Shaping a Minibinder to an EthD Domain Protein

A methionine projects from a helix of the target, a bacterial EthD domain-containing protein, and offers a flexible, nonpolar side chain to a binding partner. Beside it lies a hydrophobic patch with acidic residues on its rim. The binder considered here is a 67-residue minibinder with two helices.

Target sequence: MKKGSIKVSVIYPNSEGKKFDMDYYCHKHVPMVGSLLGDALKAATVEMGIGGGAPGSSAPYAGMGNMYFNSVEEFENAFGPNAHEIMGDLPNFTDIEPIIQVSEVMI

Starting binder sequence: SSLTADDLFPLKIALKFFRAIYLAKLARASSDDDGDESSSERRRRAYEEFMRQFREFLREFLRRLAA

Predicted starting complex, target first:
Amino acid sequence: MKKGSIKVSVIYPNSEGKKFDMDYYCHKHVPMVGSLLGDALKAATVEMGIGGGAPGSSAPYAGMGNMYFNSVEEFENAFGPNAHEIMGDLPNFTDIEPIIQVSEVMI
Amino acid sequence: SSLTADDLFPLKIALKFFRAIYLAKLARASSDDDGDESSSERRRRAYEEFMRQFREFLREFLRRLAA
């Protein structure tokens, strides 16, 4: 990614009793989102939490998805028309309420 | 006939996305002010687009929930 790009982070906190189906997320949900967002989506990554910052601690986040765009407006224009389909798919892999952050890439 | 927390989950998350977009556009409005529009007009346009997108999402969401 280059400086000035926009990152949309979707972070799923690791919560006792909550579901996060990483296989569905990687092989069904994220590919569907990529197809729907088309050329606006410049890059995407998915991470599985494997450890925390303290000895013996679990990862604070079960999983994270990151999407990269040239601008907030490009994300908005691609996401808006597809929001219903994307949001409707969420229950197929999670009941975790994500934390959402929009960031500017600085390096 | 009654709504559950599970029924509202997609709506709740959609709102978080639309709000995050809106707030990001607001944050950039004052730092990127060399176009055809004043900062006030960019903020109003961002709010109007947020409201338009959320209303459209909500309308379709309620339609499918009732179906």
């Amino acid at each position: 990614m280059k400086k000035g790009s926009i990152k949309v982070s979707v972070i799923y906190p690791n919560s006792e009793g909550k579901k996060f189906d990483m296989d569905y997320y990687c092989h069904k949900h994220v590919p569907m989102v990529g197809s729907l967002l088309g050329d606006a989506l410049k890059a995407a990554t998915v991470e599985m939490g494997i450890g925390g910052g303290a000895p013996g601690s679990s990862a604070p986040y079960a999983g994270m998805g990151n999407m990269y765009f040239n601008s907030v407006e490009e994300f908005e224009n691609a996401f808006g028309p597809n929001a219903h389909e994307i949001m409707g798919d969420l229950p197929n892999f999670t009941d975790i309420e994500p934390i959402i952050q929009v960031s500017e890439v600085m390096i | 006939s009654s709504l559950t927390a599970d029924d509202l989950f997609p709506l709740k998350i959609a709102l978080k996305f639309f709000r995050a977009i809106y707030l990001a556009k607001l944050a950039r409005a004052s730092s990127d002010d060399d176009g055809d529009e004043s900062s006030s007009e960019r903020r109003r346009r961002a709010y109007e687009e947020f409201m338009r997108q959320f209303r459209e999402f909500l309308r379709e969401f309620l339609r499918r929930l009732a179906a």

All structures here are computed, and each change in binding reflects how a prediction model rates the interface, with nothing measured by experiment.

At the start, the binder's Pro10, Ile13, Ala14, Phe17 and Phe57 surround target Met87. Binder lysines pair with target Glu76 and Glu97, and the second helix runs past target His84. Every mutation is made in the binder, and each design is compared with the best so far, called the parent sequence.

The first design has isoleucine in place of Phe17 and alanine in place of Arg64, and computed binding is essentially unchanged. Phe17 reaches target Val10, Phe75, Phe79, Met87 and Ile100, and the shorter isoleucine keeps all but Val10. Alanine gives up a hydrogen bond to target His84. Neither lost contact seems essential, but the mutations are not carried forward.

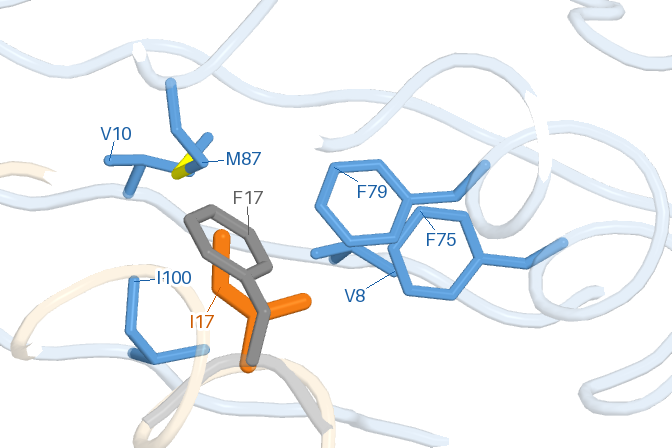
Isoleucine (orange) in place of Phe17 (gray), with target residues including Val10, Phe75, Phe79 and Met87 in blue. The close-ups each come from a single predicted structure, whose polar contacts are dashed; the description keeps to bonds found in a majority of the models.

Asparagine in place of Pro10, together with tyrosine in place of Phe57, is computed to be favorable. Proline only rests against target Met87, whereas asparagine also hydrogen bonds to its backbone and touches target Pro91, which binder Asp6 now meets too. Tyrosine keeps the old ring's contacts with target Ala83, His84 and Met87. The new hydrogen bond is a plausible source of the gain, although the two mutations are not separated. This design becomes the parent sequence.

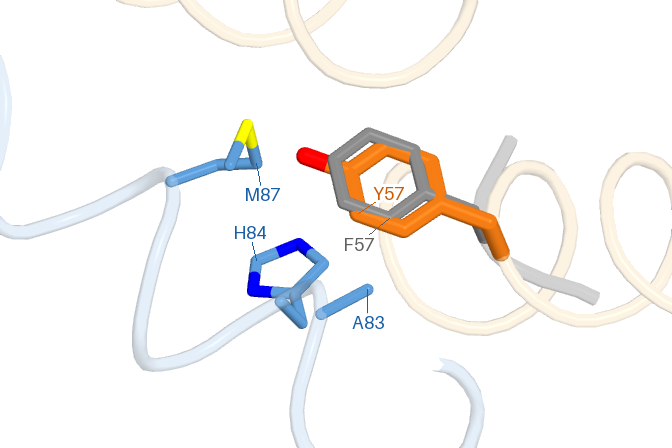
Tyrosine in place of Phe57, beside target Ala83, His84 and Met87.

With isoleucine in place of Phe17, valine in place of Phe61 and alanine in place of Arg64, the next design scores about level with the parent sequence. Contact with target Val10 and the hydrogen bond to target His84 are lost again. Position 61 only grazes His84 with either side chain, so it has little interface to lose. The parent sequence stands.

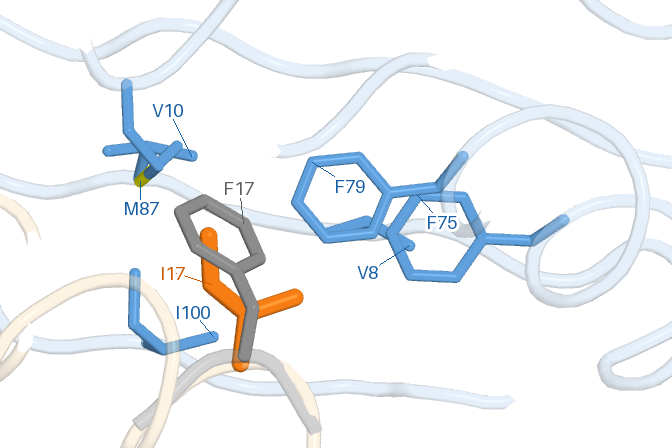
Isoleucine in place of Phe17, among target Phe75, Phe79, Met87 and Ile100.

Tyrosine in place of Lys16, methionine in place of Ala24 and serine in place of Arg64 are together predicted to be damaging. Lys16 forms a salt bridge with target Glu97 and a hydrogen bond to the backbone of target Pro98, while the uncharged tyrosine offers only a hydrogen bond to Glu97. Binder Asn10 also loses its bond to the target backbone. These losses probably outweigh methionine's added contact with target Ser103, even though serine still bonds to target His84. The design is set aside.

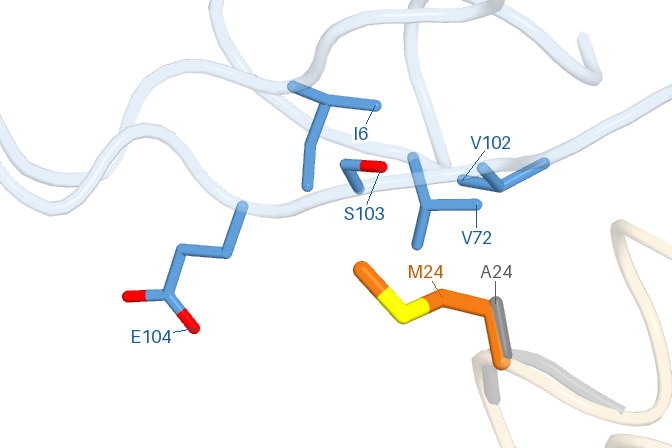
Methionine in place of Ala24, near target Val72, Val102 and Ser103.

A design with tryptophan in place of both Asn10 and Phe17, and leucine in place of Arg64, is predicted to bind far more weakly and is dropped. Trp17 reaches additional target residues, Val8 and Met67, but Trp10 leaves target Met87 and Leu64 cannot hydrogen bond to target His84. Binder Phe9 also loses target Leu90 and Ile96. The bulky rings may displace the first helix, so that extra contact in one spot comes at the expense of fit elsewhere.

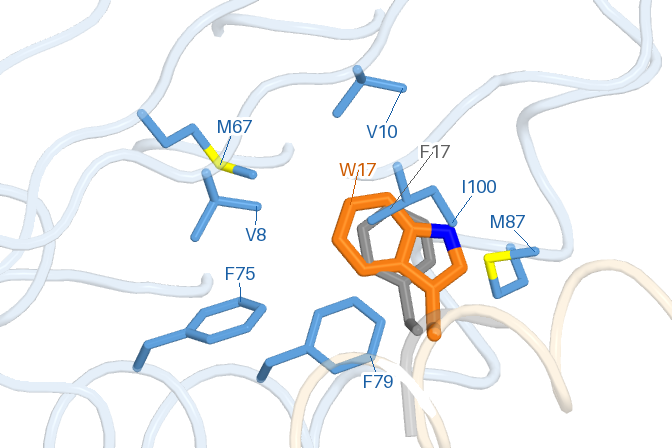
Tryptophan in place of Phe17, with target Val8, Val10, Met67, Phe75 and Phe79.

Isoleucine in place of Phe17 with valine in place of Phe61 is predicted to be tolerated, with no gain to carry forward. Isoleucine again covers the hydrophobic patch except for target Val10, and position 61 remains peripheral. An aromatic ring appears unnecessary at either position.

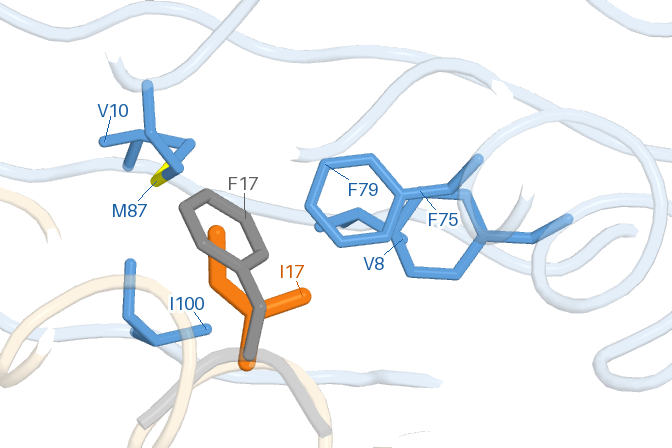
Isoleucine in place of Phe17, shown with target Val10, Phe75, Phe79 and Ile100.

When the binder carries histidine in place of Phe9, phenylalanine in place of Asn10 and glutamine in place of Phe61, computed binding goes down sharply. The model cannot place this binder reliably, so its new contacts are unknown. In the parent sequence, which is retained, Phe9 lies against target Leu90, Asp95 and Ile96, and Asn10 bonds to the backbone of target Met87. A more polar ring at position 9 and the loss of a hydrogen-bonding side chain at position 10 could loosen this end of the helix.

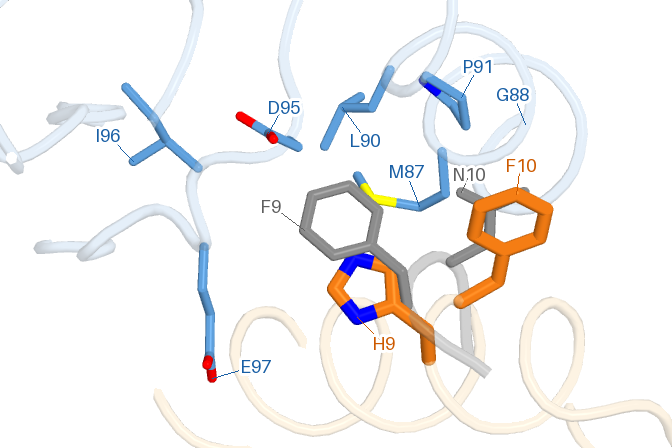
Phenylalanine in place of Asn10 and histidine in place of Phe9, with target Met87, Leu90, Pro91 and Ile96.

Aspartate in place of Gln53, arginine in place of Glu56 and aspartate in place of Glu60 are jointly predicted to be advantageous. Glu56 has no consistent partner, but arginine lies against target Gly80 and Pro81. Asp60 keeps the contact with target His84. Asp53 still touches target Glu76 and brings a like charge close to it, yet neighboring binder Arg52 gains a salt bridge to that glutamate. The two arginine contacts may more than repay the repulsion. All three mutations enter the parent sequence.

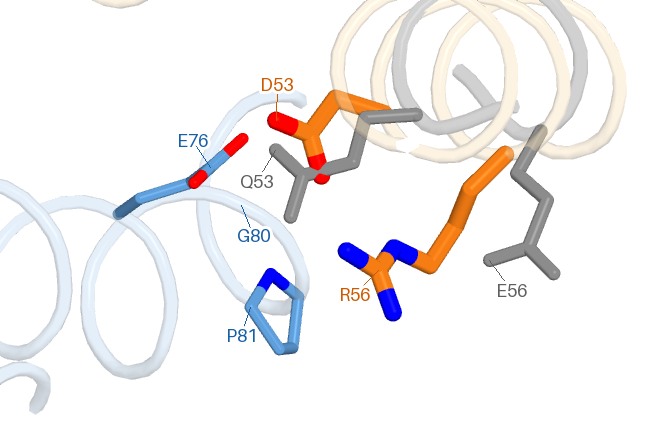
Aspartate in place of Gln53 and arginine in place of Glu56, beside target Glu76, Gly80 and Pro81.

The next design has tyrosine in place of Phe18 and glutamine in place of Asp53, and it scores far below the parent sequence. Tyrosine keeps target Phe79 but loses Ala83, perhaps because its hydroxyl suits this nonpolar spot poorly. Glutamine hydrogen bonds to target Glu76, while the binder loses the Arg52 salt bridge and the contacts of Arg56 with target Gly80 and Pro81. Either mutation could contribute, and neither is kept.

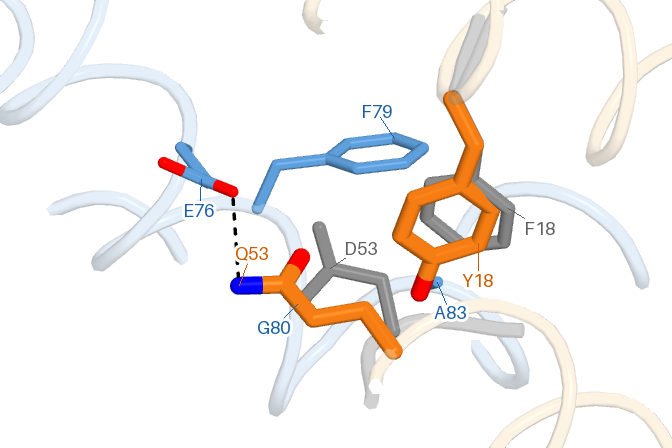
Tyrosine in place of Phe18 and glutamine in place of Asp53, with target Glu76, Phe79, Gly80 and Ala83.

With isoleucine in place of Phe17 and alanine in place of both Glu48 and Arg64, computed binding holds steady. Position 48 has no lasting contact with the target, and in this parent sequence Arg64 already only brushes target His84. Isoleucine gives up just target Val10. The parent sequence is unchanged.

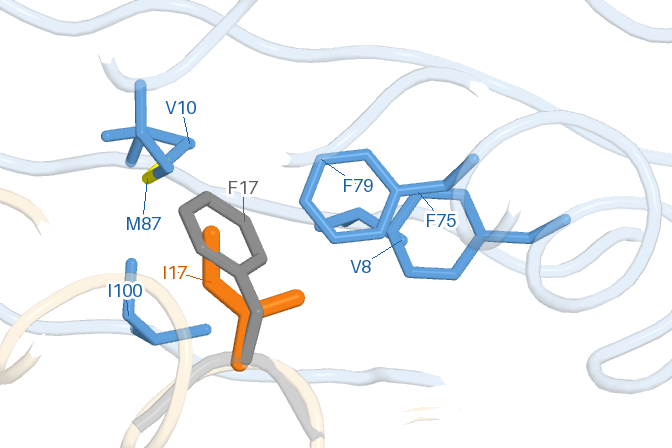
Isoleucine in place of Phe17, facing target Phe75, Phe79, Met87 and Ile100.

Tyrosine in place of both Asn10 and Phe18, combined with glutamine in place of Arg64, is computed to be strongly unfavorable. Tyr10 touches target Pro91 but loses Met87 and the backbone hydrogen bond, and Tyr18 again loses target Ala83. Although Gln64 rests against target His84, binder Asp6, Phe9 and Arg56 all surrender contacts. The design is discarded. Its result fits the idea that position 10 accommodates rings poorly, though the accompanying mutations could share the blame.

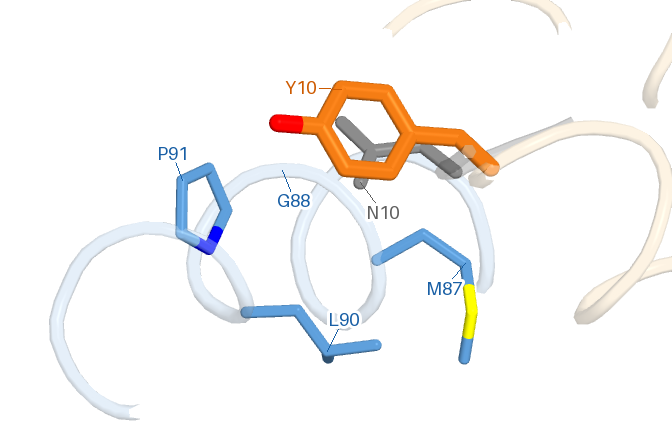
Tyrosine in place of Asn10, near target Met87, Gly88, Leu90 and Pro91.

A design with arginine in place of both Lys12 and Glu49 is predicted to bind more weakly and is not adopted. Position 12 keeps its salt bridge with target Glu97. Arg49 turns a like-charge approach to target Glu76 into a salt bridge and adds a hydrogen bond to target Asn77. However, binder Arg52 and Asp53 lose contacts with Glu76, and Arg56 loses target Gly80. Arg49 may simply be competing for a glutamate that already has partners.

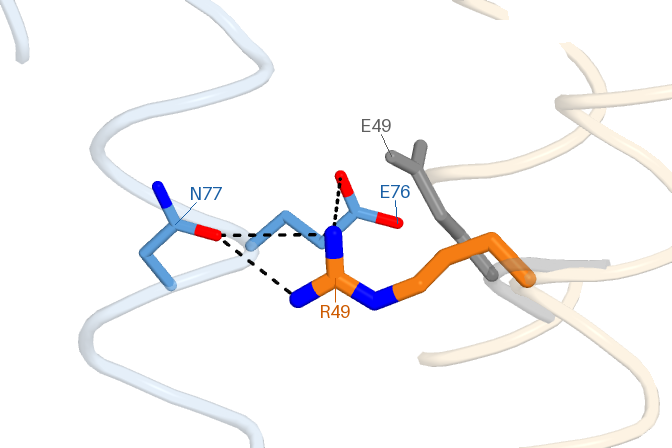
Arginine in place of Glu49, beside target Glu76 and Asn77.

Arginine in place of Lys12, valine in place of Ile13 and isoleucine in place of Phe17 are predicted to be tolerated as a group. Arginine preserves the pairing with target Glu97, valine still meets target Met87, Leu90 and Pro98, and isoleucine holds most of the hydrophobic patch. A new salt bridge between binder Arg28 and target Glu73 comes with no overall gain, so the parent sequence remains.

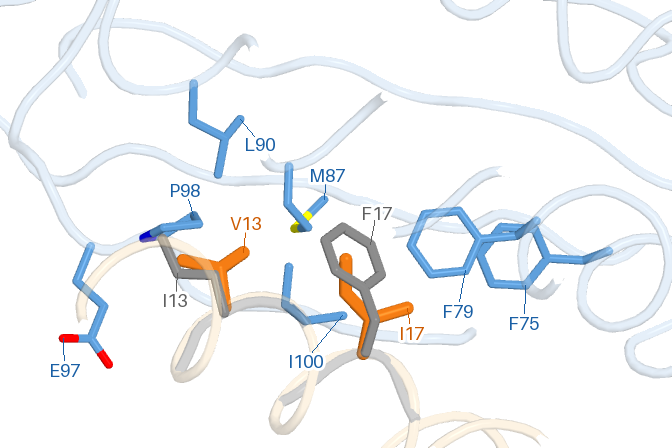
Isoleucine in place of Phe17 and valine in place of Ile13, with target Phe79, Met87, Leu90 and Pro98.

With proline in place of Ala14 and phenylalanine in place of Lys25, computed binding goes down steeply. No dependable arrangement of the complex emerges, so any explanation rests on the old contacts. Ala14 sits against target Met87 within a helix, which proline is likely to distort. Lys25 touches target Val72 and forms a salt bridge with Glu76 that phenylalanine cannot make. Both mutations are left behind.

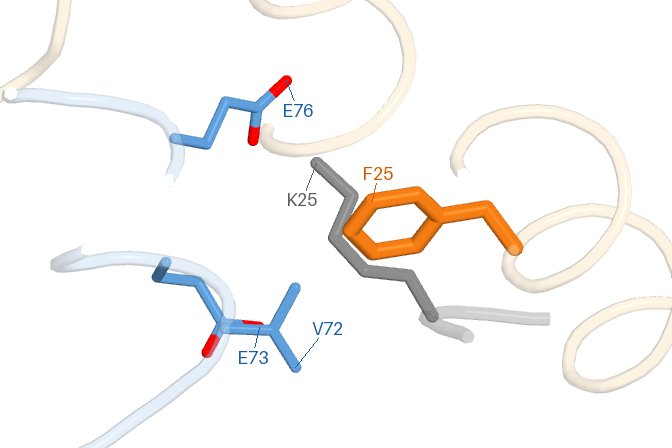
Phenylalanine in place of Lys25, laid onto the pose of the parent sequence near target Val72, Glu73 and Glu76.

Glutamate in place of Asp6 and leucine in place of Lys12 give a design that scores on a par with the parent sequence and does not replace it. Either acid at position 6 touches target Pro91. Leucine rests against target Glu97 without a salt bridge, which suggests that the charge at position 12 is dispensable, perhaps because binder Lys16 pairs with the same glutamate.

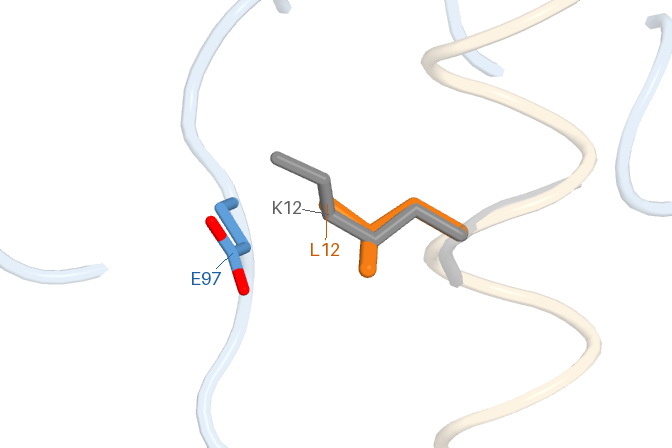
Leucine in place of Lys12, next to target Glu97.

Arginine in place of both Lys12 and Leu15 is computed to be neutral. The salt bridge to target Glu97 persists, and position 15 has no regular target partner before or after. Binder Phe9 and Phe18 gain contacts with target Glu97 and Gly80, respectively, without evident benefit. The parent sequence is kept.

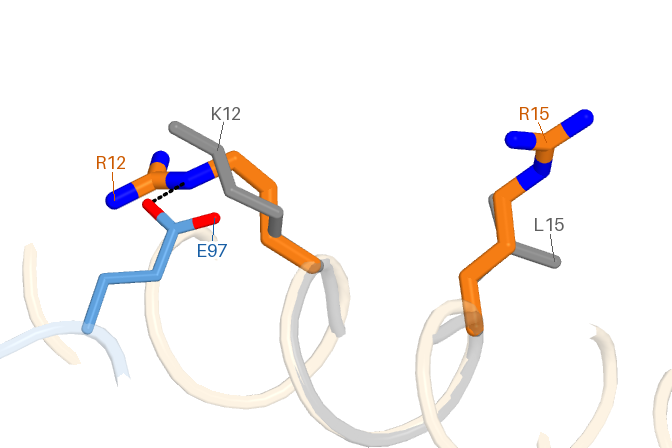
Arginine in place of both Lys12 and Leu15, shown with target Glu97.

Isoleucine in place of Phe17 with alanine in place of Glu48 leaves predicted binding about where it is, and the pair is not taken up. Isoleucine retains the nonpolar contacts apart from target Val10, while neither side chain at position 48 engages the target consistently.

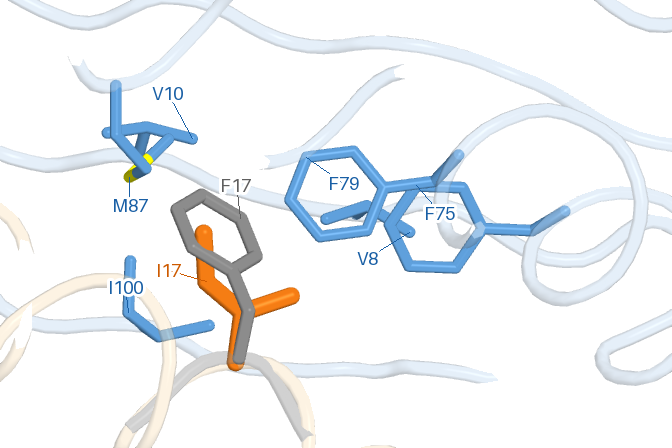
Isoleucine in place of Phe17, with target Val10, Phe75, Phe79 and Met87.

The best design overall therefore carries Asn10, Asp53, Arg56, Tyr57 and Asp60. It is predicted to bind more tightly than the starting binder, and its interface is modelled with confidence.

Final binder sequence: SSLTADDLFNLKIALKFFRAIYLAKLARASSDDDGDESSSERRRRAYEEFMRDFRRYLRDFLRRLAA

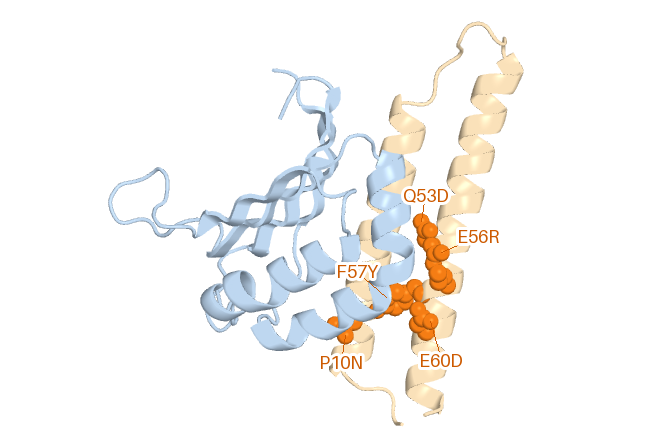
The final complex, with the target in pale blue, the binder in pale orange and the side chains that differ from the start as orange spheres.

The predictions favor a binder whose first helix lays a nonpolar face over target Phe75, Phe79, Met87, Leu90 and Ile100. Binder Phe9, Ile13, Ala14, Phe17, Phe18 and Ile21 supply that face, with valine tolerated at position 13 and isoleucine at position 17. Around it, the favored designs have a small polar residue at position 10 that bonds to the backbone of target Met87, and lysines at positions 16 and 25 for target Glu97 and Glu76. On the second helix they pair Arg52 with target Glu76, set Arg56 against target Gly80 and Pro81, and place an aromatic ring at position 57 beside target His84 and Met87. Binder positions 12, 15, 48, 61 and 64 appear more permissive.

What to avoid is less certain, because each suspect mutation comes with others. The predictions disfavor designs with an aromatic ring at position 10, histidine at 9, tryptophan at 17, tyrosine at 18, proline at 14, or a ring in place of Lys16 or Lys25. They also suggest that an added positive charge near target Glu76 is unhelpful when it displaces contacts the binder already makes.